# A helical minibinder against GrpE

Target, GrpE from an Omnitrophica bacterium: MRKKKEEKPILGPDEVSEDIALLKEKADKCDEYESKYLKVHAEYENTRRRLEKEKNDHMKFANENIIARLFPIMDNFDMAFVSMEKAEDKSAVMEGIKMVQKEFHKVLGDNGVEKISTEGQKFDPNFHEAVMMVETEEYPDGAIMEEVRSGYTLNGRLLRPAQVKIAKNDKG

Starting binder, 73 residues: SSEDKKILREFLDKIIERLEKLLEELEKELEEEKKKPKDEQDKEYIANLEQRIKIVKAMIAPLKNMKDKVDKQ

Modelled complex:
């Protein structure tokens, strides 16, 4: 007689049936735990992916506040150009300031900041703020006639709308 | 003319001064965060401050180059 005690006795019909029932019960428990594990694991992966996306969005816009503090400096350049267009001796000074402004736009652009386009554009309330409406027949209705203050986006998010004058044209 | 150079220099100086003050504020914030115990430091805040400092320095550089050109004339 071999002796592996409990594991290999000769079983009668009732004992075999009871052992099969115990094995089925353990298998059902294993299936239950596997199902719970897979559900928890799927919920964890969905949460992990959502949190990773939220982190990436946060990092993408982390510089919003410092960039907005730079906008008054950009406005000072724009005002300097307006003032110098009225001056008689403006060519060398104007070109120097223009070159610096161009380099500022490059630095901002390298960091995801884009100036909102207004030249040749129709008013778009998603990007523009109308500060004046001017009746005219020389522009299409709703066309941007003048940019009063530059607007900017950061990685596609509006930080400041462009302030514009728009045309009101009853004939079109 | 010498009046045009004075106007340009004064404009450049005012903008440089403002940017350098901003840079000083950012550098102070970075230094204060780095003085904390390492397990209390916010690493993402440090990385963000370092990026802001890099941006401000990159804006100061062309102003100083233009000022040097004006001074050499």
């Amino acid at each position: 007689m071999r002796k592996k005690k409990e594991e290999k006795p000769i079983l009668g019909p009732d004992e075999v049936s009871e052992d099969i029932a115990l094995l089925k019960e353990k298998a059902d428990k294993c299936d239950e735990y596997e199902s719970k594990y897979l559900k928890v694991h799927a919920e964890y992966e969905n949460t992990r992916r959502r949190l990773e996306k939220e982190k990436n969005d946060h990092m993408k816009f982390a510089n919003e506040n410092i960039i907005a503090r730079l906008f008054p400096i950009m406005d000072n350049f724009d005002m300097a150009f307006v003032s110098m267009e009225k001056a008689e001796d403006k060519s060398a000074v104007m070109e120097g300031i223009k070159m610096v402004q161009k380099e500022f736009h490059k630095v901002l652009g390298d960091n995801g900041v884009e100036k909102i386009s207004t030249e040749g554009q129709k008013f778009d309330p998603n990007f523009h703020e109308a500060v004046m409406m001017v009746e005219t027949e020389e522009y299409p209705d709703g066309a941007i006639m003048e940019e009063v203050r530059s607007g900017y986006t950061l990685n596609g998010r509006l930080l400041r709308p462009a302030q514009v004058k728009i045309a009101k044209n009853d004939k079109g | 003319s010498s009046e045009d150079k004075k106007i340009l220099r004064e404009f450049l100086d005012k903008i440089i001064e403002r940017l350098e003050k901003l840079l000083e504020e950012l550098e102070k914030e970075l230094e204060e965060e780095k003085k904390k115990p390492k397990d209390e430091q916010d690493k993402e805040y440090i990385a963000n401050l370092e990026q802001r400092i890099k941006i401000v320095k990159a804006m100061i550089a062309p102003l100083k180059n233009m000022k040097d050109k004006v001074d050499k004339q």

The site is a mostly helical surface of the target. Its hydrophobic residues include I66, L70, I73, F77, V93, I97, V100, F104 and V107, with polar N63, R69, N76, E103 and N111 among them. The binder lays two helices against it. All structures and outcomes here come from computation, and none was measured experimentally.

Each step applies one or more swaps to the reference, the best design so far. Swaps always name binder residues.

## The hydrophobic face

Step 1 is F11T/L19F/L22N/L63I. Binder F11 rests on target F77, A80 and I97, L19 on target I73, L22 on target I66 and R69, and L63 on target V100 and F104. The variant scores below the starting design and has no reliable placement. Losing an aromatic ring and making L22 polar may strip away too much hydrophobic surface, though no single swap can be blamed.

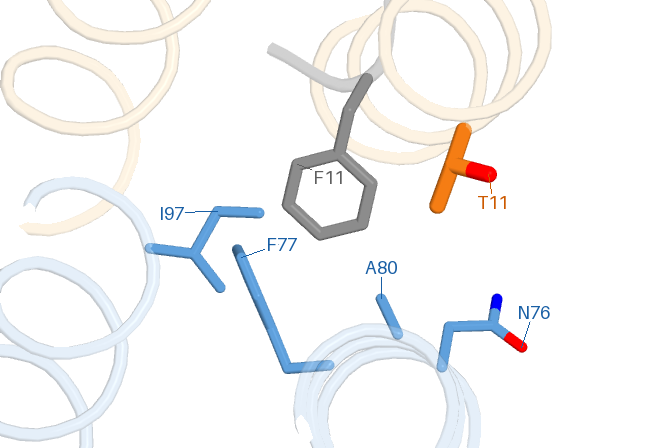
F11T beside target N76, F77, A80 and I97, with the old side chain gray, the new one orange and target residues blue. In every panel, a dashed line is a polar contact in that particular model; the text counts only contacts that most of the models share.

Step 2, L19M/E25N/Q51N/L63M, changes the binder leucines that meet target I73, V100 and F104. It also replaces E25, which forms a salt bridge with target R69, and Q51, which grazes target N63 and N111. The calculation disfavors it and finds no dependable pose. Asparagine cannot supply the charge that pairs with R69, which is one plausible cost.

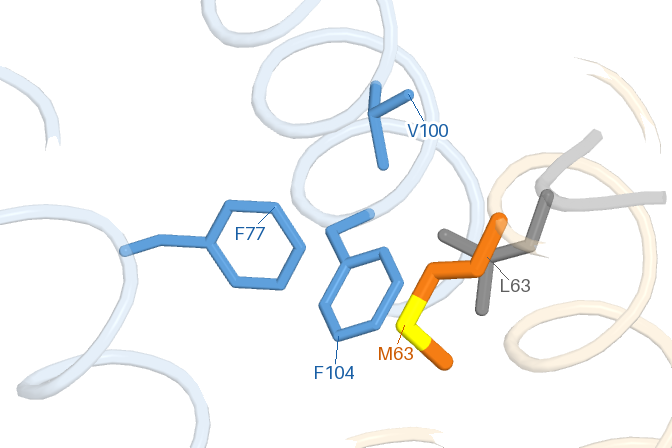
L63M with target F77, V100 and F104.

Step 3 is L8G/F11Y/M59Q/P62K. Binder L8 lies against target V93 and I97, and F11 against target F77, A80 and I97. M59 covers target L70, F104 and V107, while P62 meets target E103 and F104. This set ranks lower, and its binding mode is uncertain. Every swap removes a side chain or adds polarity, probably a poor match for such a nonpolar surface.

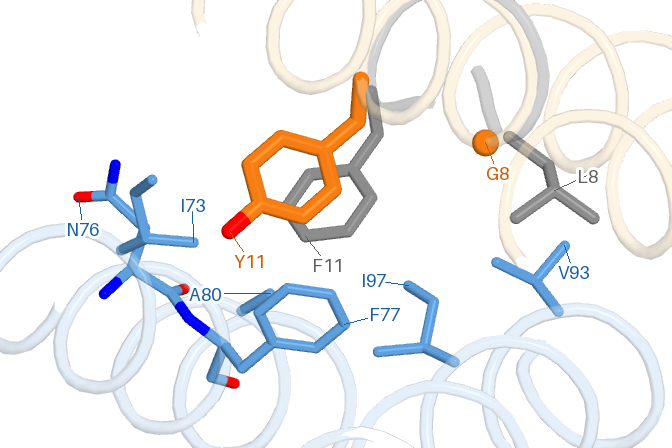
F11Y and L8G, overlaid on the reference pose, with target F77, A80, V93 and I97.

## Around target I73 and N76

In step 4, D4A/I15L, binder D4 starts against target V93 and close to the like charge of target D89, while I15 touches target I73. The pair is predicted to strengthen binding and becomes the reference. A4 only brushes the target, and L15 now reaches target N76 as well as I73. Elsewhere, binder I7 gains packing on target M84, and Q51 a hydrogen bond to target N111. Relief of charge repulsion, a better fit for leucine, or both could account for the gain.

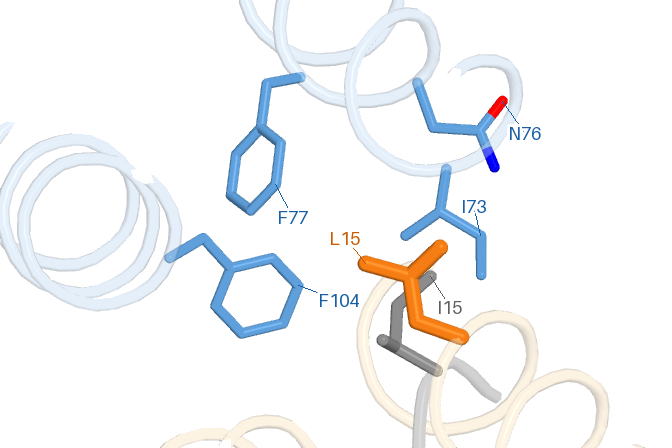
I15L with target I73, N76, F77 and F104.

Step 5 is R18Q alone. In the current reference, binder R18 makes only glancing contact with target P72, I73 and N76. The swap scores above that reference and is kept. Q18 lies on target I73 and hydrogen-bonds to N76, so the shorter, neutral amide seems to fit this partly polar spot better. Binder F11 also picks up target I97 and L19 picks up target F104, while L15 leaves target I73.

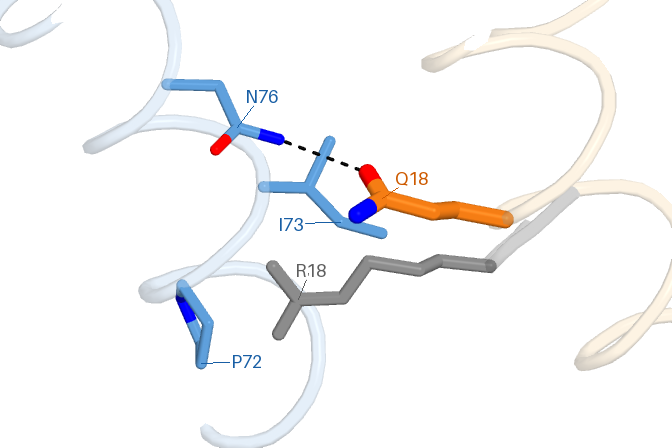
R18Q with target P72, I73 and N76.

## Along both binder helices

Step 6 combines K6R/E25Q/R52L/M59L. Binder K6 has no lasting target contact, E25 pairs with target R69, R52 leans on target I66, and M59 covers target L70, F104 and V107. The combination is expected to hurt. Q25 scarcely reaches R69, although binder E29 takes up a salt bridge there. L52 adds target L70, but L59 loses it, and binder L22 and V56 both come off target I66. The lost charge pair and the looser packing may outweigh the additions.

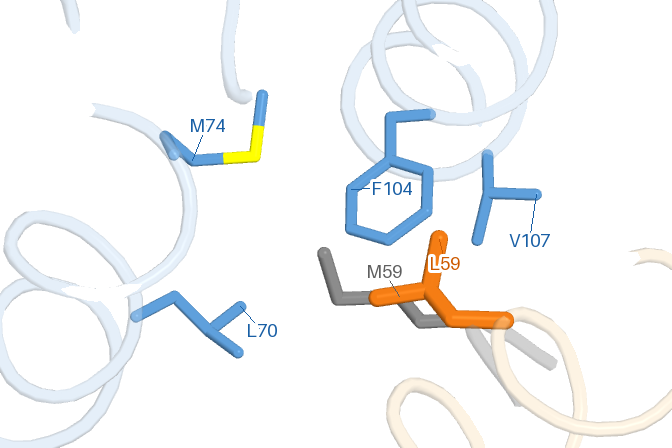
M59L with target L70, M74, F104 and V107.

Step 7, E44R/I55H, alters a binder glutamate that skims target H58 and an isoleucine that sits against target N111. It ranks far lower, with no trustworthy pose. A polar ring may fit badly in the space I55 fills, but the charge reversal at 44 could also contribute.

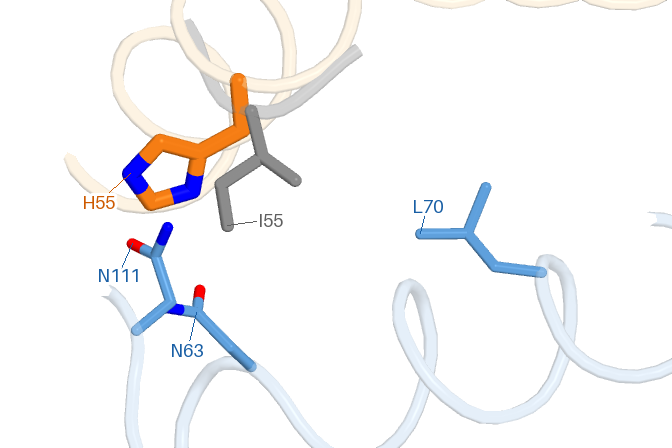
I55H, overlaid on the reference pose, with target N63, L70 and N111.

Step 8 is I7V/L8F/K14E/L15F. Binder I7 touches target M84, L8 touches target I97, K14 is just within reach of target N76, and L15 rests on target N76 and F77. The calculation strongly disfavors the variant and cannot place it with confidence. The new phenylalanines may crowd the spaces that the leucines occupy.

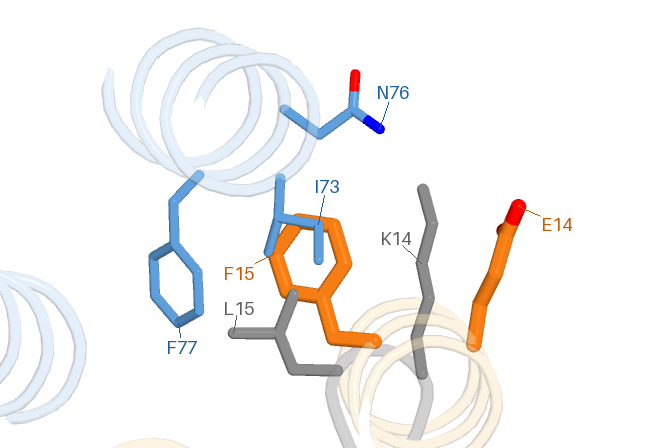
L15F and K14E with target I73, N76 and F77.

## Near target N63, V93 and R69

Step 9 makes N48M/Q51N. Binder N48 is in slight contact with target A62 and N63, and Q51 hydrogen-bonds to target N111. The result ranks higher and takes over as the reference. M48 only grazes target A62, N51 only grazes target N63, and the bond to N111 is gone, so the swapped residues' own contacts do not explain the gain. Binder R52 does acquire a hydrogen bond to the backbone of target A62, which may help.

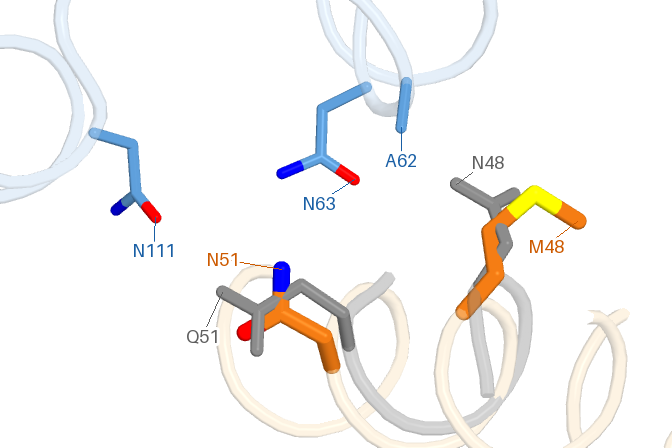
Q51N and N48M with target A62, N63 and N111.

Step 10, L8T/N51Q, replaces the binder leucine on target V93 and I97 and the asparagine beside target N63. It is predicted to weaken binding greatly, and no credible pose emerges. Earlier references carry Q51 and still dock, so suspicion falls mainly on T8, which offers less hydrophobic surface and suits a helix less well.

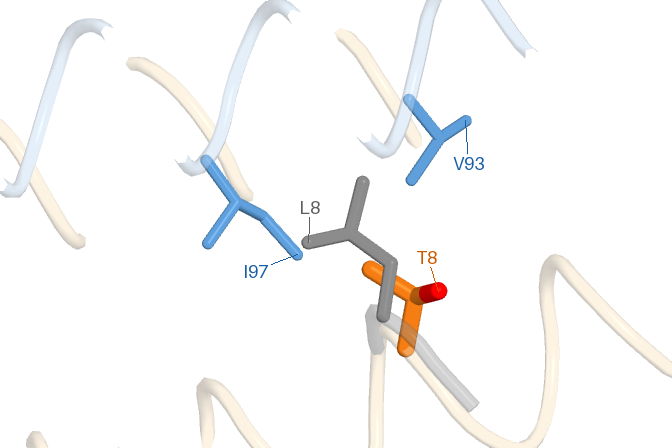
L8T with target V93 and I97.

Step 11 is K14E/L22T. Binder K14 lightly touches target N76, and L22 lies across target I66 and R69. The variant scores below the reference. E14 holds no steady contact, and T22 trades the leucine's packing for a hydrogen bond to target R69. Binder L15 regains target I73, but Q18 loses its bond to target N76 and L19 loses target F104. The new hydrogen bond apparently does not repay these losses.

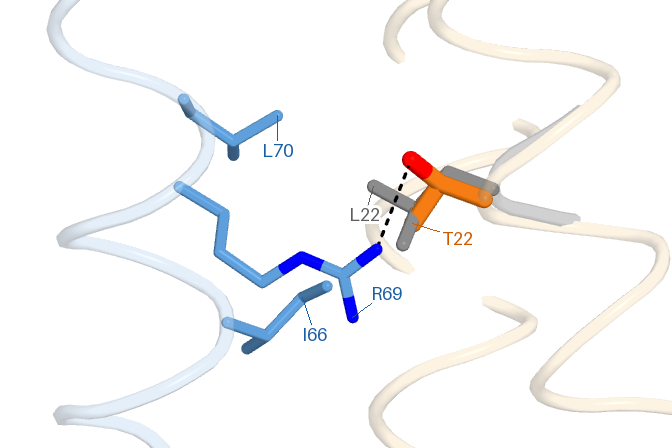
L22T with target I66, R69 and L70.

## The V100 to V107 patch and the periphery

Step 12 brings A4N/M59L/P62I/M66H. Binder A4 touches target V93, M59 covers target L70, F104 and V107, P62 meets target E103 and F104, and M66 lies on target G96 and V100. The calculation favors this set, and it is carried forward. N4 keeps V93 and hydrogen-bonds to target K90, while H66 keeps V100 and both packs against and hydrogen-bonds to target E103. L59 and I62 retain their predecessors' partners. Binder L12 gains target V100 and I7 shifts from target M84 to K90, while L8 loses target V93 and A58 loses target V107.

The new polar contacts may help, as may removing a proline from a helix, but these effects cannot be separated. M59L also belongs to the disfavored step 6, so its own worth remains unclear.

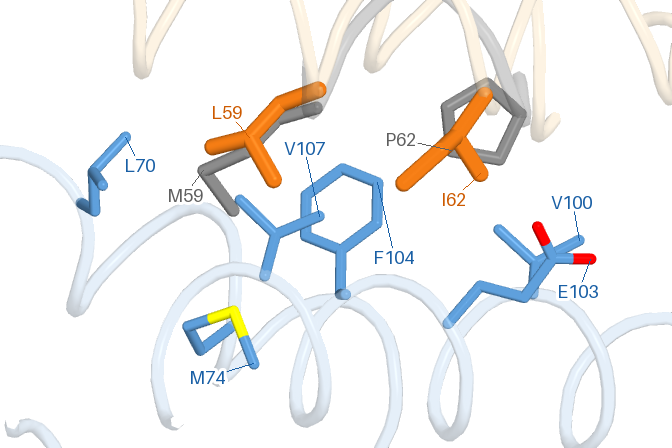
M59L and P62I with target L70, V100, E103, F104 and V107.

Step 13, D39S, changes a binder loop residue with no stable target contact. It ranks about level with the reference, which stays in place. S39 makes no steady contact either, consistent with a position outside the interface.

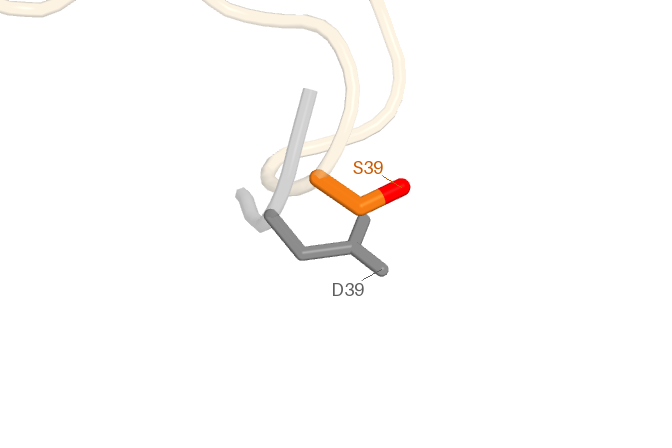
D39S, with no target residue near enough to be drawn.

Step 14 is K14Q/V56W/I62Q/H66L. Binder K14 brushes target N76, V56 rests on target I66, I62 meets target E103 and F104, and H66 lies on target V100 and bonds to E103. The variant scores far below the reference and lacks a convincing pose. Leucine cannot make the histidine's hydrogen bond, glutamine is a more polar neighbor for F104, and tryptophan may be too large for valine's place.

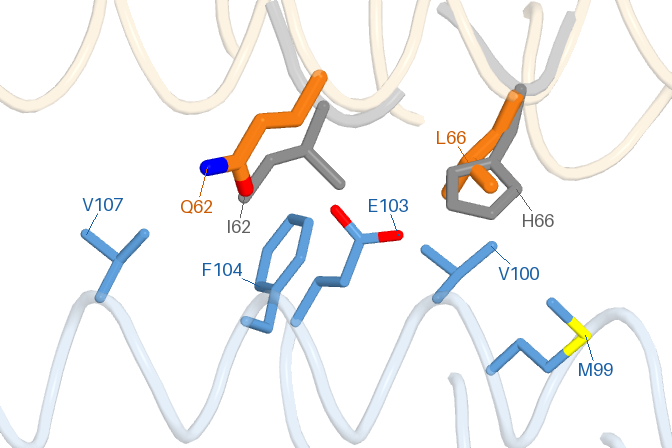
H66L and I62Q, overlaid on the reference pose, with target V100, E103, F104 and V107.

## Target R69 and F104

Step 15 is E25M/L26I/I55F/I62Y. Binder E25 pairs with target R69, L26 hardly reaches target I66, I55 sits on target N111, and I62 on target E103 and F104. These swaps are expected to hurt substantially, and the placement is unreliable. The acidic charge disappears while bulky rings replace isoleucines, and either could be disruptive.

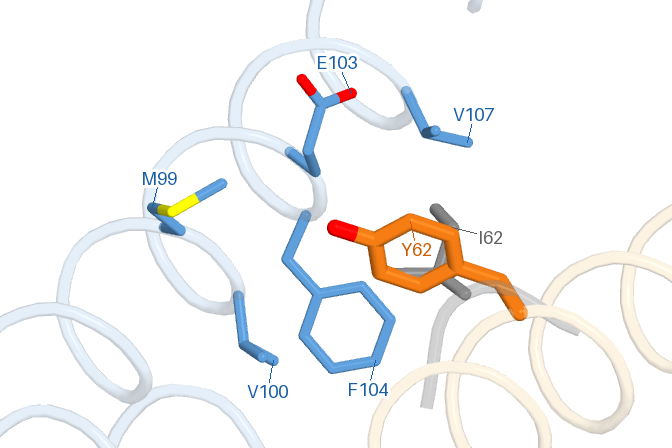
I62Y with target M99, V100, E103, F104 and V107.

Step 16, E25D/L59I, changes the binder's partner for target R69 and the leucine covering target L70, F104 and V107. It ranks far lower, without a secure pose. Charge and hydrophobicity are both conserved, so geometry may be the issue. Aspartate has a shorter reach, isoleucine branches nearer the backbone, and both are less suited to a helix than the residues they replace.

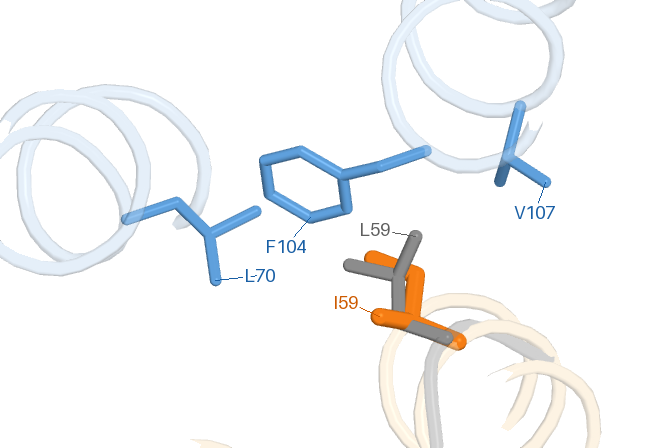
L59I with target L70, F104 and V107.

Step 17, E25Q/L59K, acts on the same salt bridge and the same hydrophobic contact. Predicted binding is much weaker, and the pose is again in doubt. The variant neutralizes the partner of target R69 and puts a charge at a nonpolar patch, both plausibly costly.

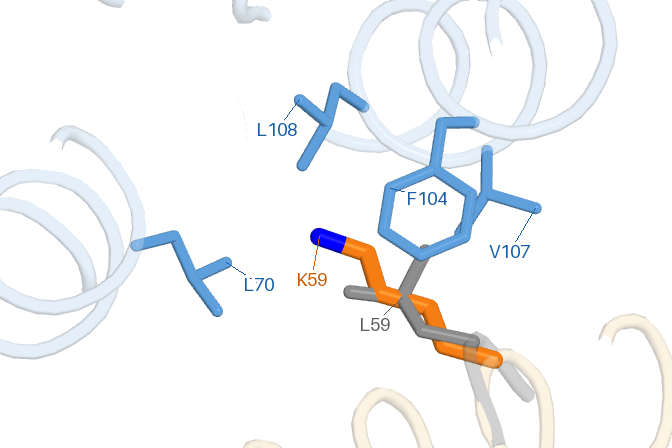
L59K, overlaid on the reference pose, with target L70, F104, V107 and L108.

## The resulting design

The best design overall is the one from step 12: SSENKKILREFLDKLIEQLEKLLEELEKELEEEKKKPKDEQDKEYIAMLENRIKIVKALIAILKNHKDKVDKQ

It differs from the start by D4N/I15L/R18Q/N48M/Q51N/M59L/P62I/M66H. It ranks far higher than the start, and its interface is predicted with confidence.

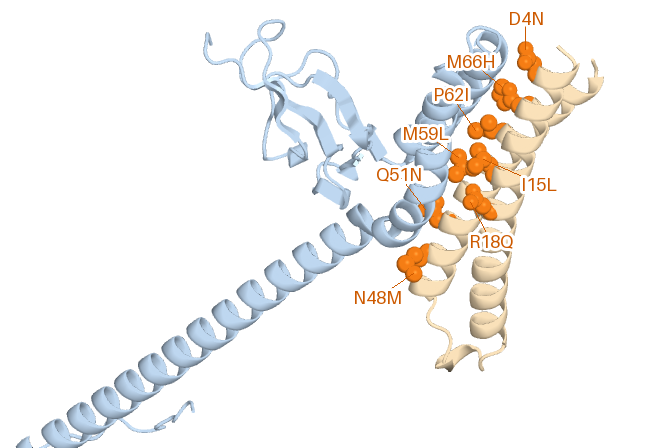
The whole final complex, with the target pale blue, the binder pale orange and side chains that differ from the start as orange spheres.

## What this target wants

The predictions favor a largely aliphatic face on both binder helices. On the first, F11 covers target F77, A80 and I97, with leucines at 12, 15, 19 and 22 against target V100, F77, I73 and I66 respectively. On the second, leucine or methionine at 59 covers target L70, F104 and V107. I62 and L63 join it on target F104, while I55 rests on target N111 and V56 on target I66.

Around this face, the favored design places polar side chains next to specific partners. Binder E25 pairs with target R69, Q18 with target N76, H66 with target E103 and N4 with target K90. In the final model, binder N51 also bonds to target N63, and R52 to the backbone of target A62. Q18 has the cleanest support, being the only gain from a lone swap.

The predictions argue against replacing E25 or L8, putting polar or branched-at-the-base residues at 59, making 22 polar, and adding large rings at 15, 55, 56 or 62. An acid at 4, near target D89, also looks unhelpful. These cautions all rest on combined swaps, so each is less certain than the outcome of the variant it comes from.